The target is a DUF302 domain-containing protein from Mycobacteriaceae.

Target sequence: MMLAIRRVTVTSDHSFDGVVAAVYAGLGRISNFGAALADWLSAADRESFDAAVRPLTGPSGLIEFLSLDHGAAVTVRYPDRGYRLLRIIAGNPVTMSKMTVTTPDAGSYAPVTILVAERPHGVTLSYDRVASAIAPYGSAEASAVAETLDDAVLTLLHDAAG

Starting binder: MVVLEASLTKEELKAFMKFLGLDLDSVDLDDLEDSDDNYLEEYILVFEYGGKSYALTVVNKGDRFEIELERLN

In silico complex, binder last:
């Protein structure tokens, strides 16, 4: 059995905080995810659902759902080895539904993960392509949506890297 | 443990992957973008061979592919 991952790593000379701010500038922000979820799930049809989601998205077409400051946790447990490491979980429920309607297992890959890491040689932004992850499930429709999602994420990473 | 590092032509890489028993139909080497100093795209293939787990990492450098084979266990 073979597992195939297409991992993209973009390197930036900008500061960690500058890169993170630039990623967030491309994402929509929600102060209360539970309330937003309840709102778009109450929509009567797809058009109303999409209309409820659209204002929440950022310039990338994506919404930040959660950020996990892994670096802070590492610093608490290993105070002499601290470094900056942030996992940003982002997506769009419209995009997710277009993949999962034919391919339920695509749900494991949406929302996506963007990892921003402070390295000796610069700040890296990394991402594993969704299209490559779901290709084994064999849905041309889901794969095409995943490619569009991957393009949006990669554009965000390139813009954020400067 | 890194077992092998090599720079291969596309045809050499296909032959190596076939030797390892990897499904060439599921891997599109032509679609892998060229990597440089600020953009790295890695095709990471995790598989079993001879009862052990391996990771083959493939990076397109234009004329050649750079590979690294690592035994995981």
């Amino acid at each position: 059995m073979m597992l195939a991952i297409r991992r993209v790593t973009v390197t930036s000379d900008h500061s960690f905080d500058g890169v993170v701010a630039a990623v967030y500038a491309g994402l929509g922000r929600i102060s209360n995810f539970g309330a937003a979820l309840a709102d778009w799930l109450s929509a009567a049809d797809r058009e109303s659902f999409d209309a409820a989601v659209r204002p929440l998205t950022g310039p990338s077409g994506l919404i930040e759902f959660l950020s996990l400051d892994h670096g802070a946790a590492v610093t608490v447990r290993y105070p002499d080895r601290g470094y900056r490491l942030l996992r940003i979980i982002a997506g769009n429920p419209v995009t997710m539904s277009k993949m999962t309607v034919t391919t339920p297992d695509a749900g494991s890959y949406a929302p996506v993960t963007i990892l921003v890491a402070e390295r000796p040689h610069g700040v890296t932004l990394s991402y594993d392509r969704v299209a490559s992850a779901i290709a084994p499930y064999g849905s041309a429709e889901a794969s095409a949506v995943a490619e569009t999602l991957d393009d949006a994420v990669l554009t965000l990473l390139h813009d954020a890297a400067g | 443990m890194v077992v092998l590092e090599a720079s291969l032509t596309k045809e050499e890489l296909k032959a190596f992957m076939k030797f390892l028993g990897l499904d060439l139909d599921s891997v599109d080497l032509d679609d892998l973008e060229d990597s440089d100093d600020n953009y790295l795209e890695e095709y990471i293939l995790v598989f079993e061979y001879g009862g052990k787990s391996y990771a083959l990492t493939v990076v397109n450098k234009g004329d050649r592919f750079e590979i690294e084979l690592e035994r995981l266990n």

All structures and mutation outcomes here are computed predictions, not measurements.

Q: The binder's Lys18 sits in its first helix and makes no lasting contact with the target. What does Lys18Arg do?

A: Computed binding hardly moves, and the starting design remains the running best. Arginine makes no lasting contact either, although binder Ile44 stops resting against target Arg7.

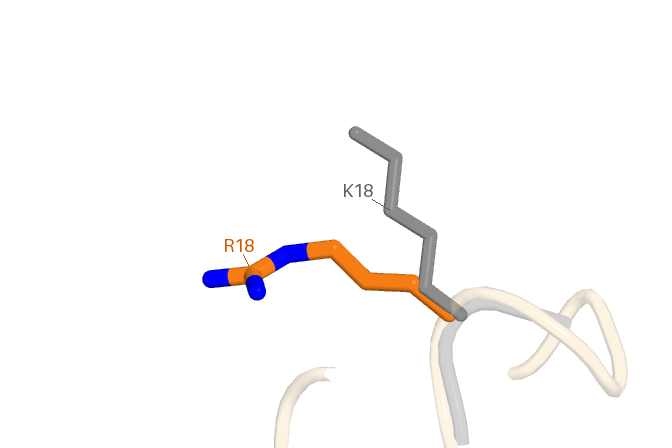
Lys18Arg, with the old side chain gray and the new one orange; target residues, blue in close-ups, are too distant to appear here. Each close-up shows one of several predicted models, with close polar atoms joined by dashes; the text goes by what most predictions agree on, which may be fewer bonds.

Q: Leu40, in the binder's second strand, forms a backbone hydrogen bond with target Thr9. How does Leu40Ile fare?

A: It is predicted to be tolerated, with no gain, so leucine stays. Isoleucine makes the same bond and is similarly hydrophobic.

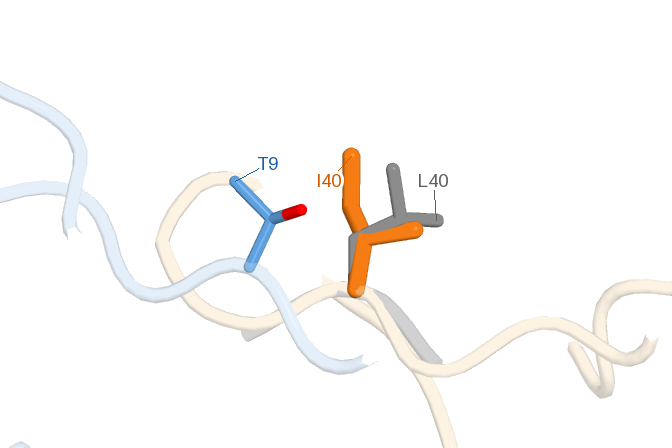
Leu40Ile beside target Thr9.

Q: On the same strand, Glu42 pairs its backbone with that of target Arg7. What happens with Glu42Val?

A: Predicted affinity is lower, and the mutation is dropped. The backbone bond survives, but binder Ile44 loses its contact with Arg7. That loss was harmless with Lys18Arg, so a likelier cause is the removal of a negative charge near the arginine.

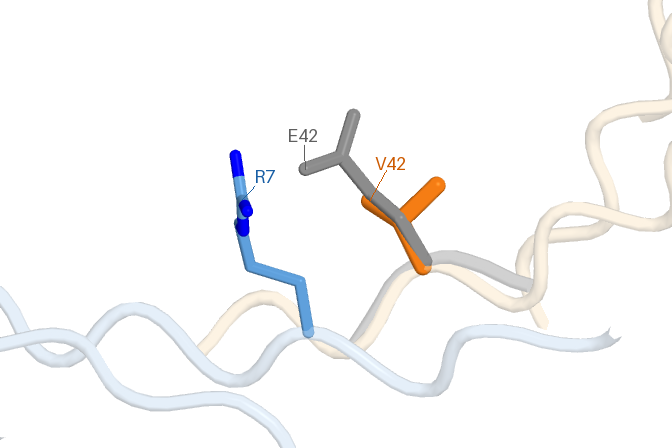
Glu42Val with target Arg7.

Q: Further along, Val46 shares a backbone hydrogen bond with target Leu3. What about Val46Leu?

A: Computed binding goes up, and this candidate becomes the running best. Leucine keeps the bond and also nestles against Leu3, while binder Phe47 gains contact with target Met2. The longer side chain probably improves hydrophobic packing at this end of the strand.

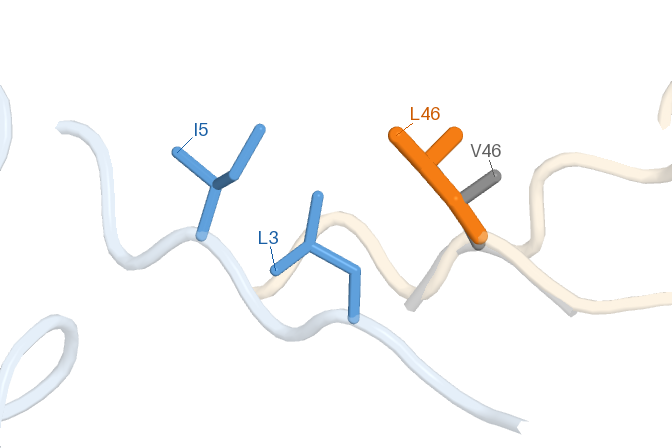
Val46Leu with target Leu3 and Ile5.

Q: Asn38, in the loop just before that strand, bonds backbone to backbone with target Thr11. Does Asn38Asp matter?

A: Predicted affinity is about the same, and asparagine stays. Aspartate preserves the bond, which uses no side-chain atoms.

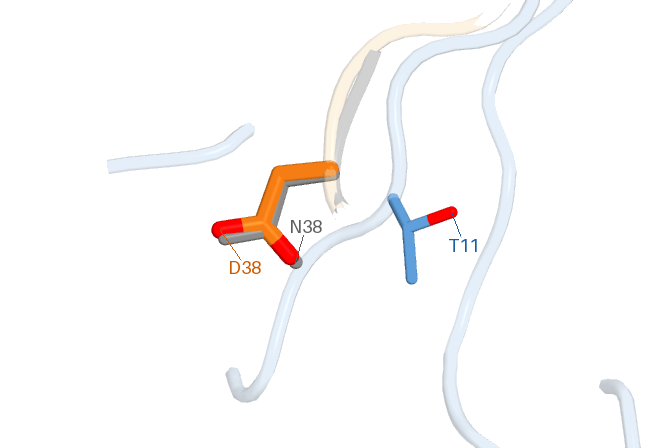
Asn38Asp next to target Thr11.

Q: Binder Glu41, in the second strand, lies against target Arg6 and Val8 and forms salt bridges with Arg6 and Arg129. What follows from Glu41Trp?

A: The mutation is predicted to strengthen binding and joins Val46Leu in the running best. Tryptophan lies against target Val8, Arg129 and Leu154, and binder Glu33 takes over the salt bridges to both arginines. Binder Tyr39 trades its packing against target Val8 and His158 for a hydrogen bond to His158. The gain may come from covering more surface while the arginines still have an acidic partner.

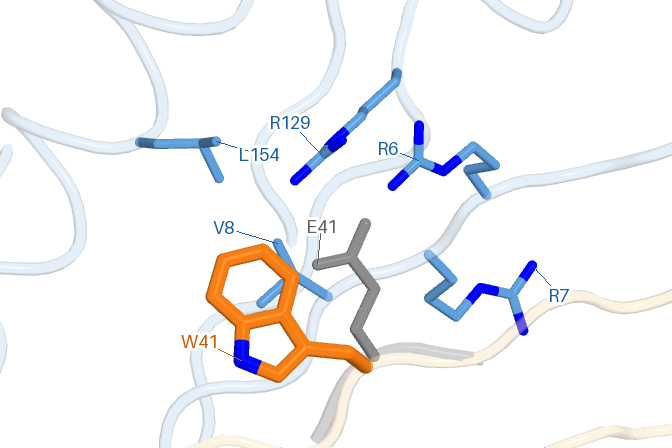
Glu41Trp among target Arg6, Arg7, Val8, Arg129 and Leu154.

Q: Glu48, further along the second strand, only grazes target Met1. What does Glu48Ile bring?

A: Computed binding goes down, so glutamate stays. Isoleucine makes the same marginal contact, which leaves the decline unexplained.

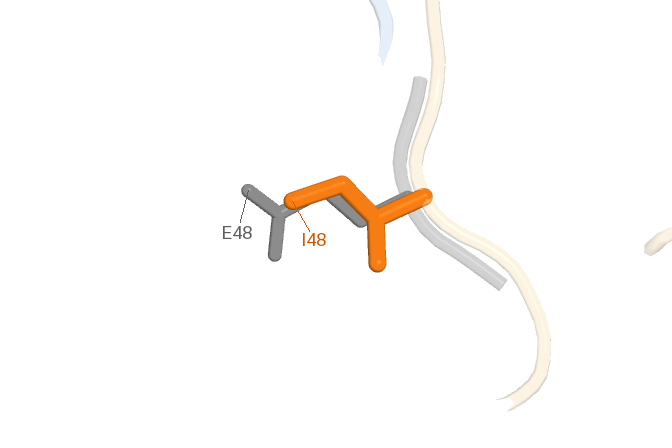
Glu48Ile, with no target residue near enough to draw.

Q: The strand's Leu45 rests against target Met2 and Ala4. How does Leu45Arg turn out?

A: It is predicted to be severely damaging and is discarded. The binder can no longer be placed reliably on the target, so new contacts cannot be read. A charged group probably suits this nonpolar patch poorly.

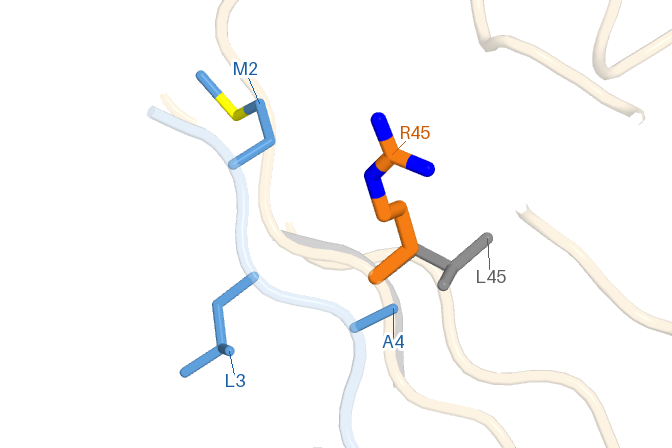
Leu45Arg with target Met2, Leu3 and Ala4.

Q: Binder Trp41 touches target Val8, Arg129 and Leu154. What is the effect of Trp41Val?

A: Predicted affinity is far lower, and the running best stands. Valine only brushes target Arg7 and Val8. Target Arg6 loses a backbone hydrogen bond with binder Asp31 and its salt bridge with Glu33, while binder Tyr39 reverts to its earlier packing. Valine seems to offer neither tryptophan's broad surface nor glutamate's charge.

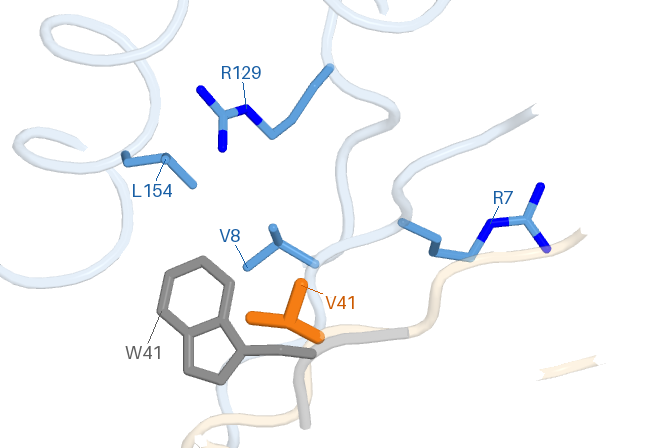
Trp41Val with target Arg7, Val8, Arg129 and Leu154.

Q: Phe47, also in the second strand, leans on target Met2. What happens with Phe47Asp?

A: Computed binding goes down sharply, and phenylalanine is retained. The model finds no dependable arrangement for the complex. Replacing an aromatic ring with a small charged group likely removes the hydrophobic cover for the methionine.

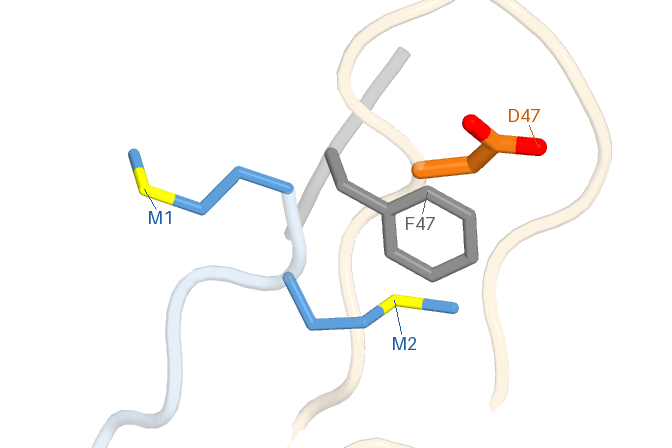
Phe47Asp near target Met1 and Met2.

Q: Val27 reaches target Met2 from a binder loop. How does Val27Met compare?

A: This candidate is predicted to weaken binding and is set aside. The new methionine has no consistent target contact, and binder Asp31 loses its salt bridge to target Arg6. The longer side chain may shift the loop.

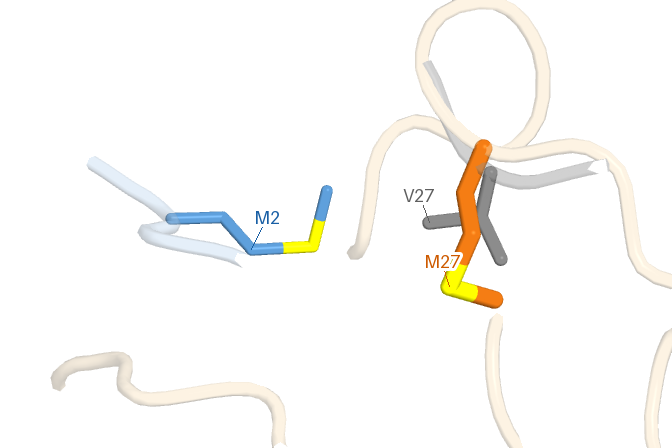
Val27Met with target Met2.

Q: Back at binder Leu40, the backbone partner of target Thr9, what does Leu40Ser do?

A: Predicted affinity is lower, so leucine stays again. Serine keeps the backbone bond, and the contacts offer no explanation. Since isoleucine is tolerated, a bulky hydrophobic side chain may help hold the binder's own strand in shape.

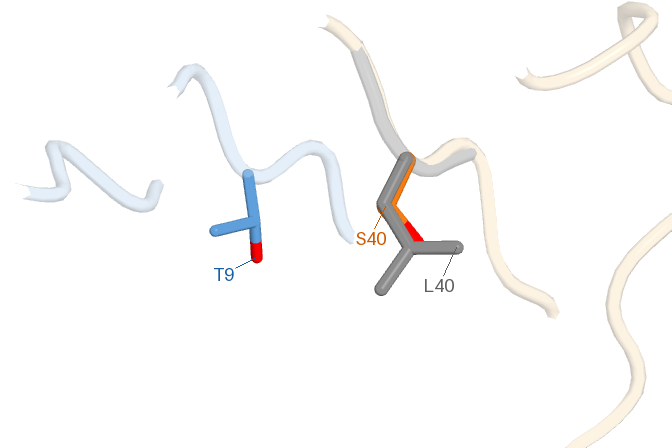
Leu40Ser beside target Thr9.

Q: Binder Leu45 still sits against target Met2 and Ala4. What about Leu45Pro?

A: It is predicted to weaken binding drastically and is not kept. The binder's placement becomes uncertain. Like arginine, proline gives up leucine's fit to the nonpolar patch, and its ring and missing backbone NH probably distort the strand too.

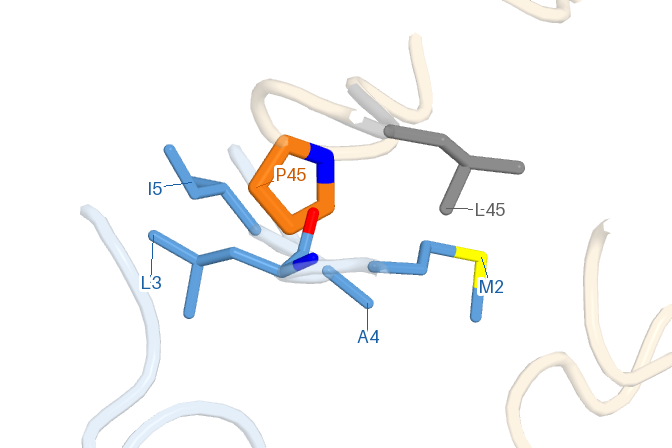
Leu45Pro laid onto the earlier design's pose, with target Met2, Leu3, Ala4 and Ile5.

Q: With binder Trp41 lying against target Val8, Arg129 and Leu154, how does Trp41Asp fare?

A: It is predicted to be advantageous, and the running best now carries Asp41 with Leu46. Aspartate forms salt bridges with target Arg6 and Arg129 and touches Val8. Binder Leu32, Tyr39 and Glu42 gain packing against target Arg6, Val8 and Arg7, respectively. Binder Glu33 loses its bridge to Arg6, and Tyr39 its hydrogen bond to target His158.

The original glutamate makes the same salt bridges, so charge alone cannot explain the result. The shorter aspartate may engage both arginines while letting its neighbours settle closer.

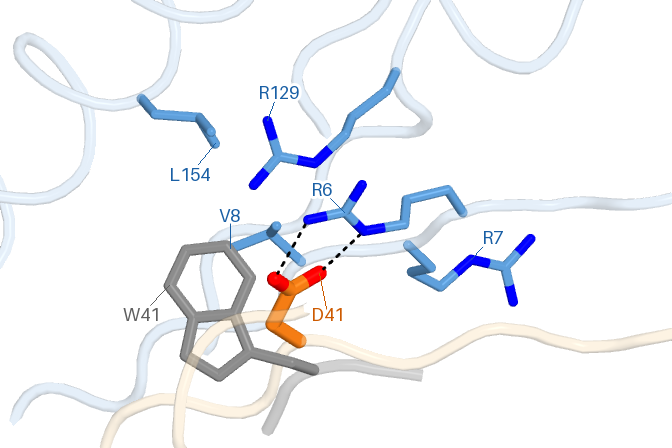
Trp41Asp among target Arg6, Arg7, Val8, Arg129 and Leu154.

Q: Tyr43, midway along the binder's strand, rests on target Arg6. What does Tyr43Trp change?

A: Computed binding is essentially level, and tyrosine stays. Tryptophan touches target Ala4, Ile5 and Ser132 as well as Arg6, so extra contacts need not mean higher predicted affinity.

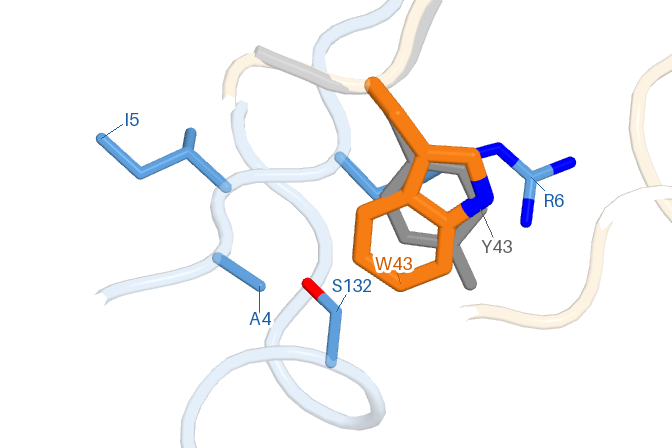
Tyr43Trp with target Ala4, Ile5, Arg6 and Ser132.

Q: Starting from the same contact with target Arg6, what happens with Tyr43Ile?

A: Computed binding goes down, and the candidate is dropped. Isoleucine only skims target Ile5 and Arg6, and binder Ile44 loses contact with target Arg7. A flat aromatic ring, which tyrosine and tryptophan share, probably lies along Arg6 better than a short, branched side chain.

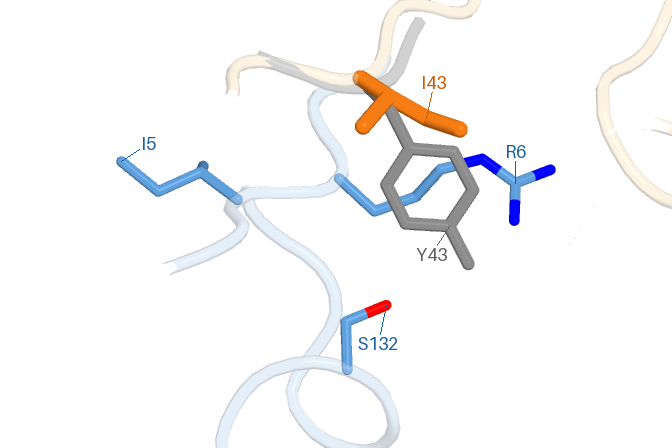
Tyr43Ile with target Ile5, Arg6 and Ser132.

Q: In the running best, Leu46 holds target Leu3 through a backbone hydrogen bond. How does Leu46Met do?

A: The swap is predicted to be tolerated without benefit, so leucine remains. Methionine keeps the bond. Both residues reach further than valine, which may be what matters, although Leu46 no longer shows its earlier packing against Leu3.

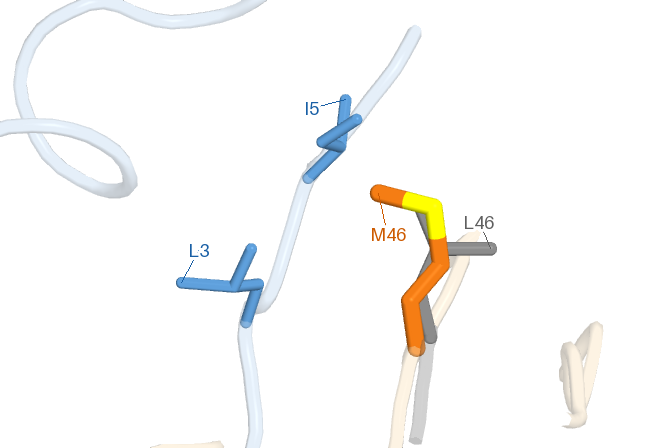
Leu46Met with target Leu3 and Ile5.

The best design overall is Glu41Asp + Val46Leu relative to the start, with far higher predicted affinity and a confidently modelled interface.

Final binder: MVVLEASLTKEELKAFMKFLGLDLDSVDLDDLEDSDDNYLDEYILLFEYGGKSYALTVVNKGDRFEIELERLN

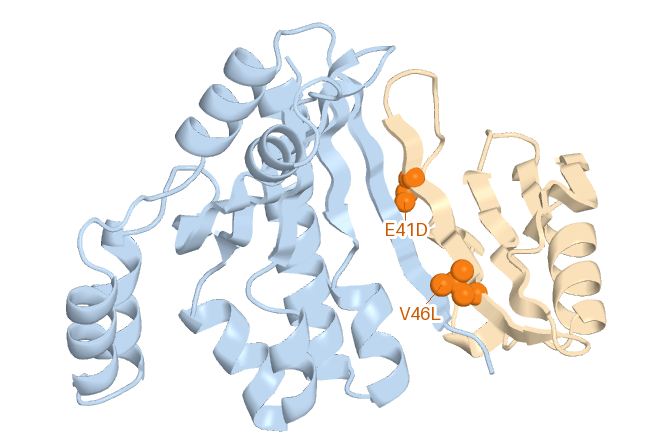
The final complex, with the target pale blue, the binder pale orange and the side chains changed by Glu41Asp + Val46Leu as orange spheres.

For this target, the predictions favor a binder strand laid alongside the target's N-terminal strand. Binder positions 38, 40, 42, 44 and 46 make backbone hydrogen bonds with target Thr11, Thr9, Arg7, Ile5 and Leu3, respectively. Side chains can still matter at these positions: leucine or isoleucine is preferred to serine at 40, glutamate to valine at 42, and leucine or methionine to valine at 46.

Between them, the favored residues match the local target surface. Binder position 41 does best with aspartate facing target Arg6 and Arg129, with tryptophan next. Position 43 prefers an aromatic ring against Arg6, and binder Asp31 and Leu32 also meet that arginine, while Tyr39 covers target Val8 and Val10. Around target Met2, the predictions favor hydrophobic cover from binder Leu45 and Phe47, with Leu22 also in contact.

The largest predicted losses come from arginine or proline at binder position 45, aspartate at 47 and valine at 41. Methionine at 27 and isoleucine at 43 or 48 cost less but are also best avoided.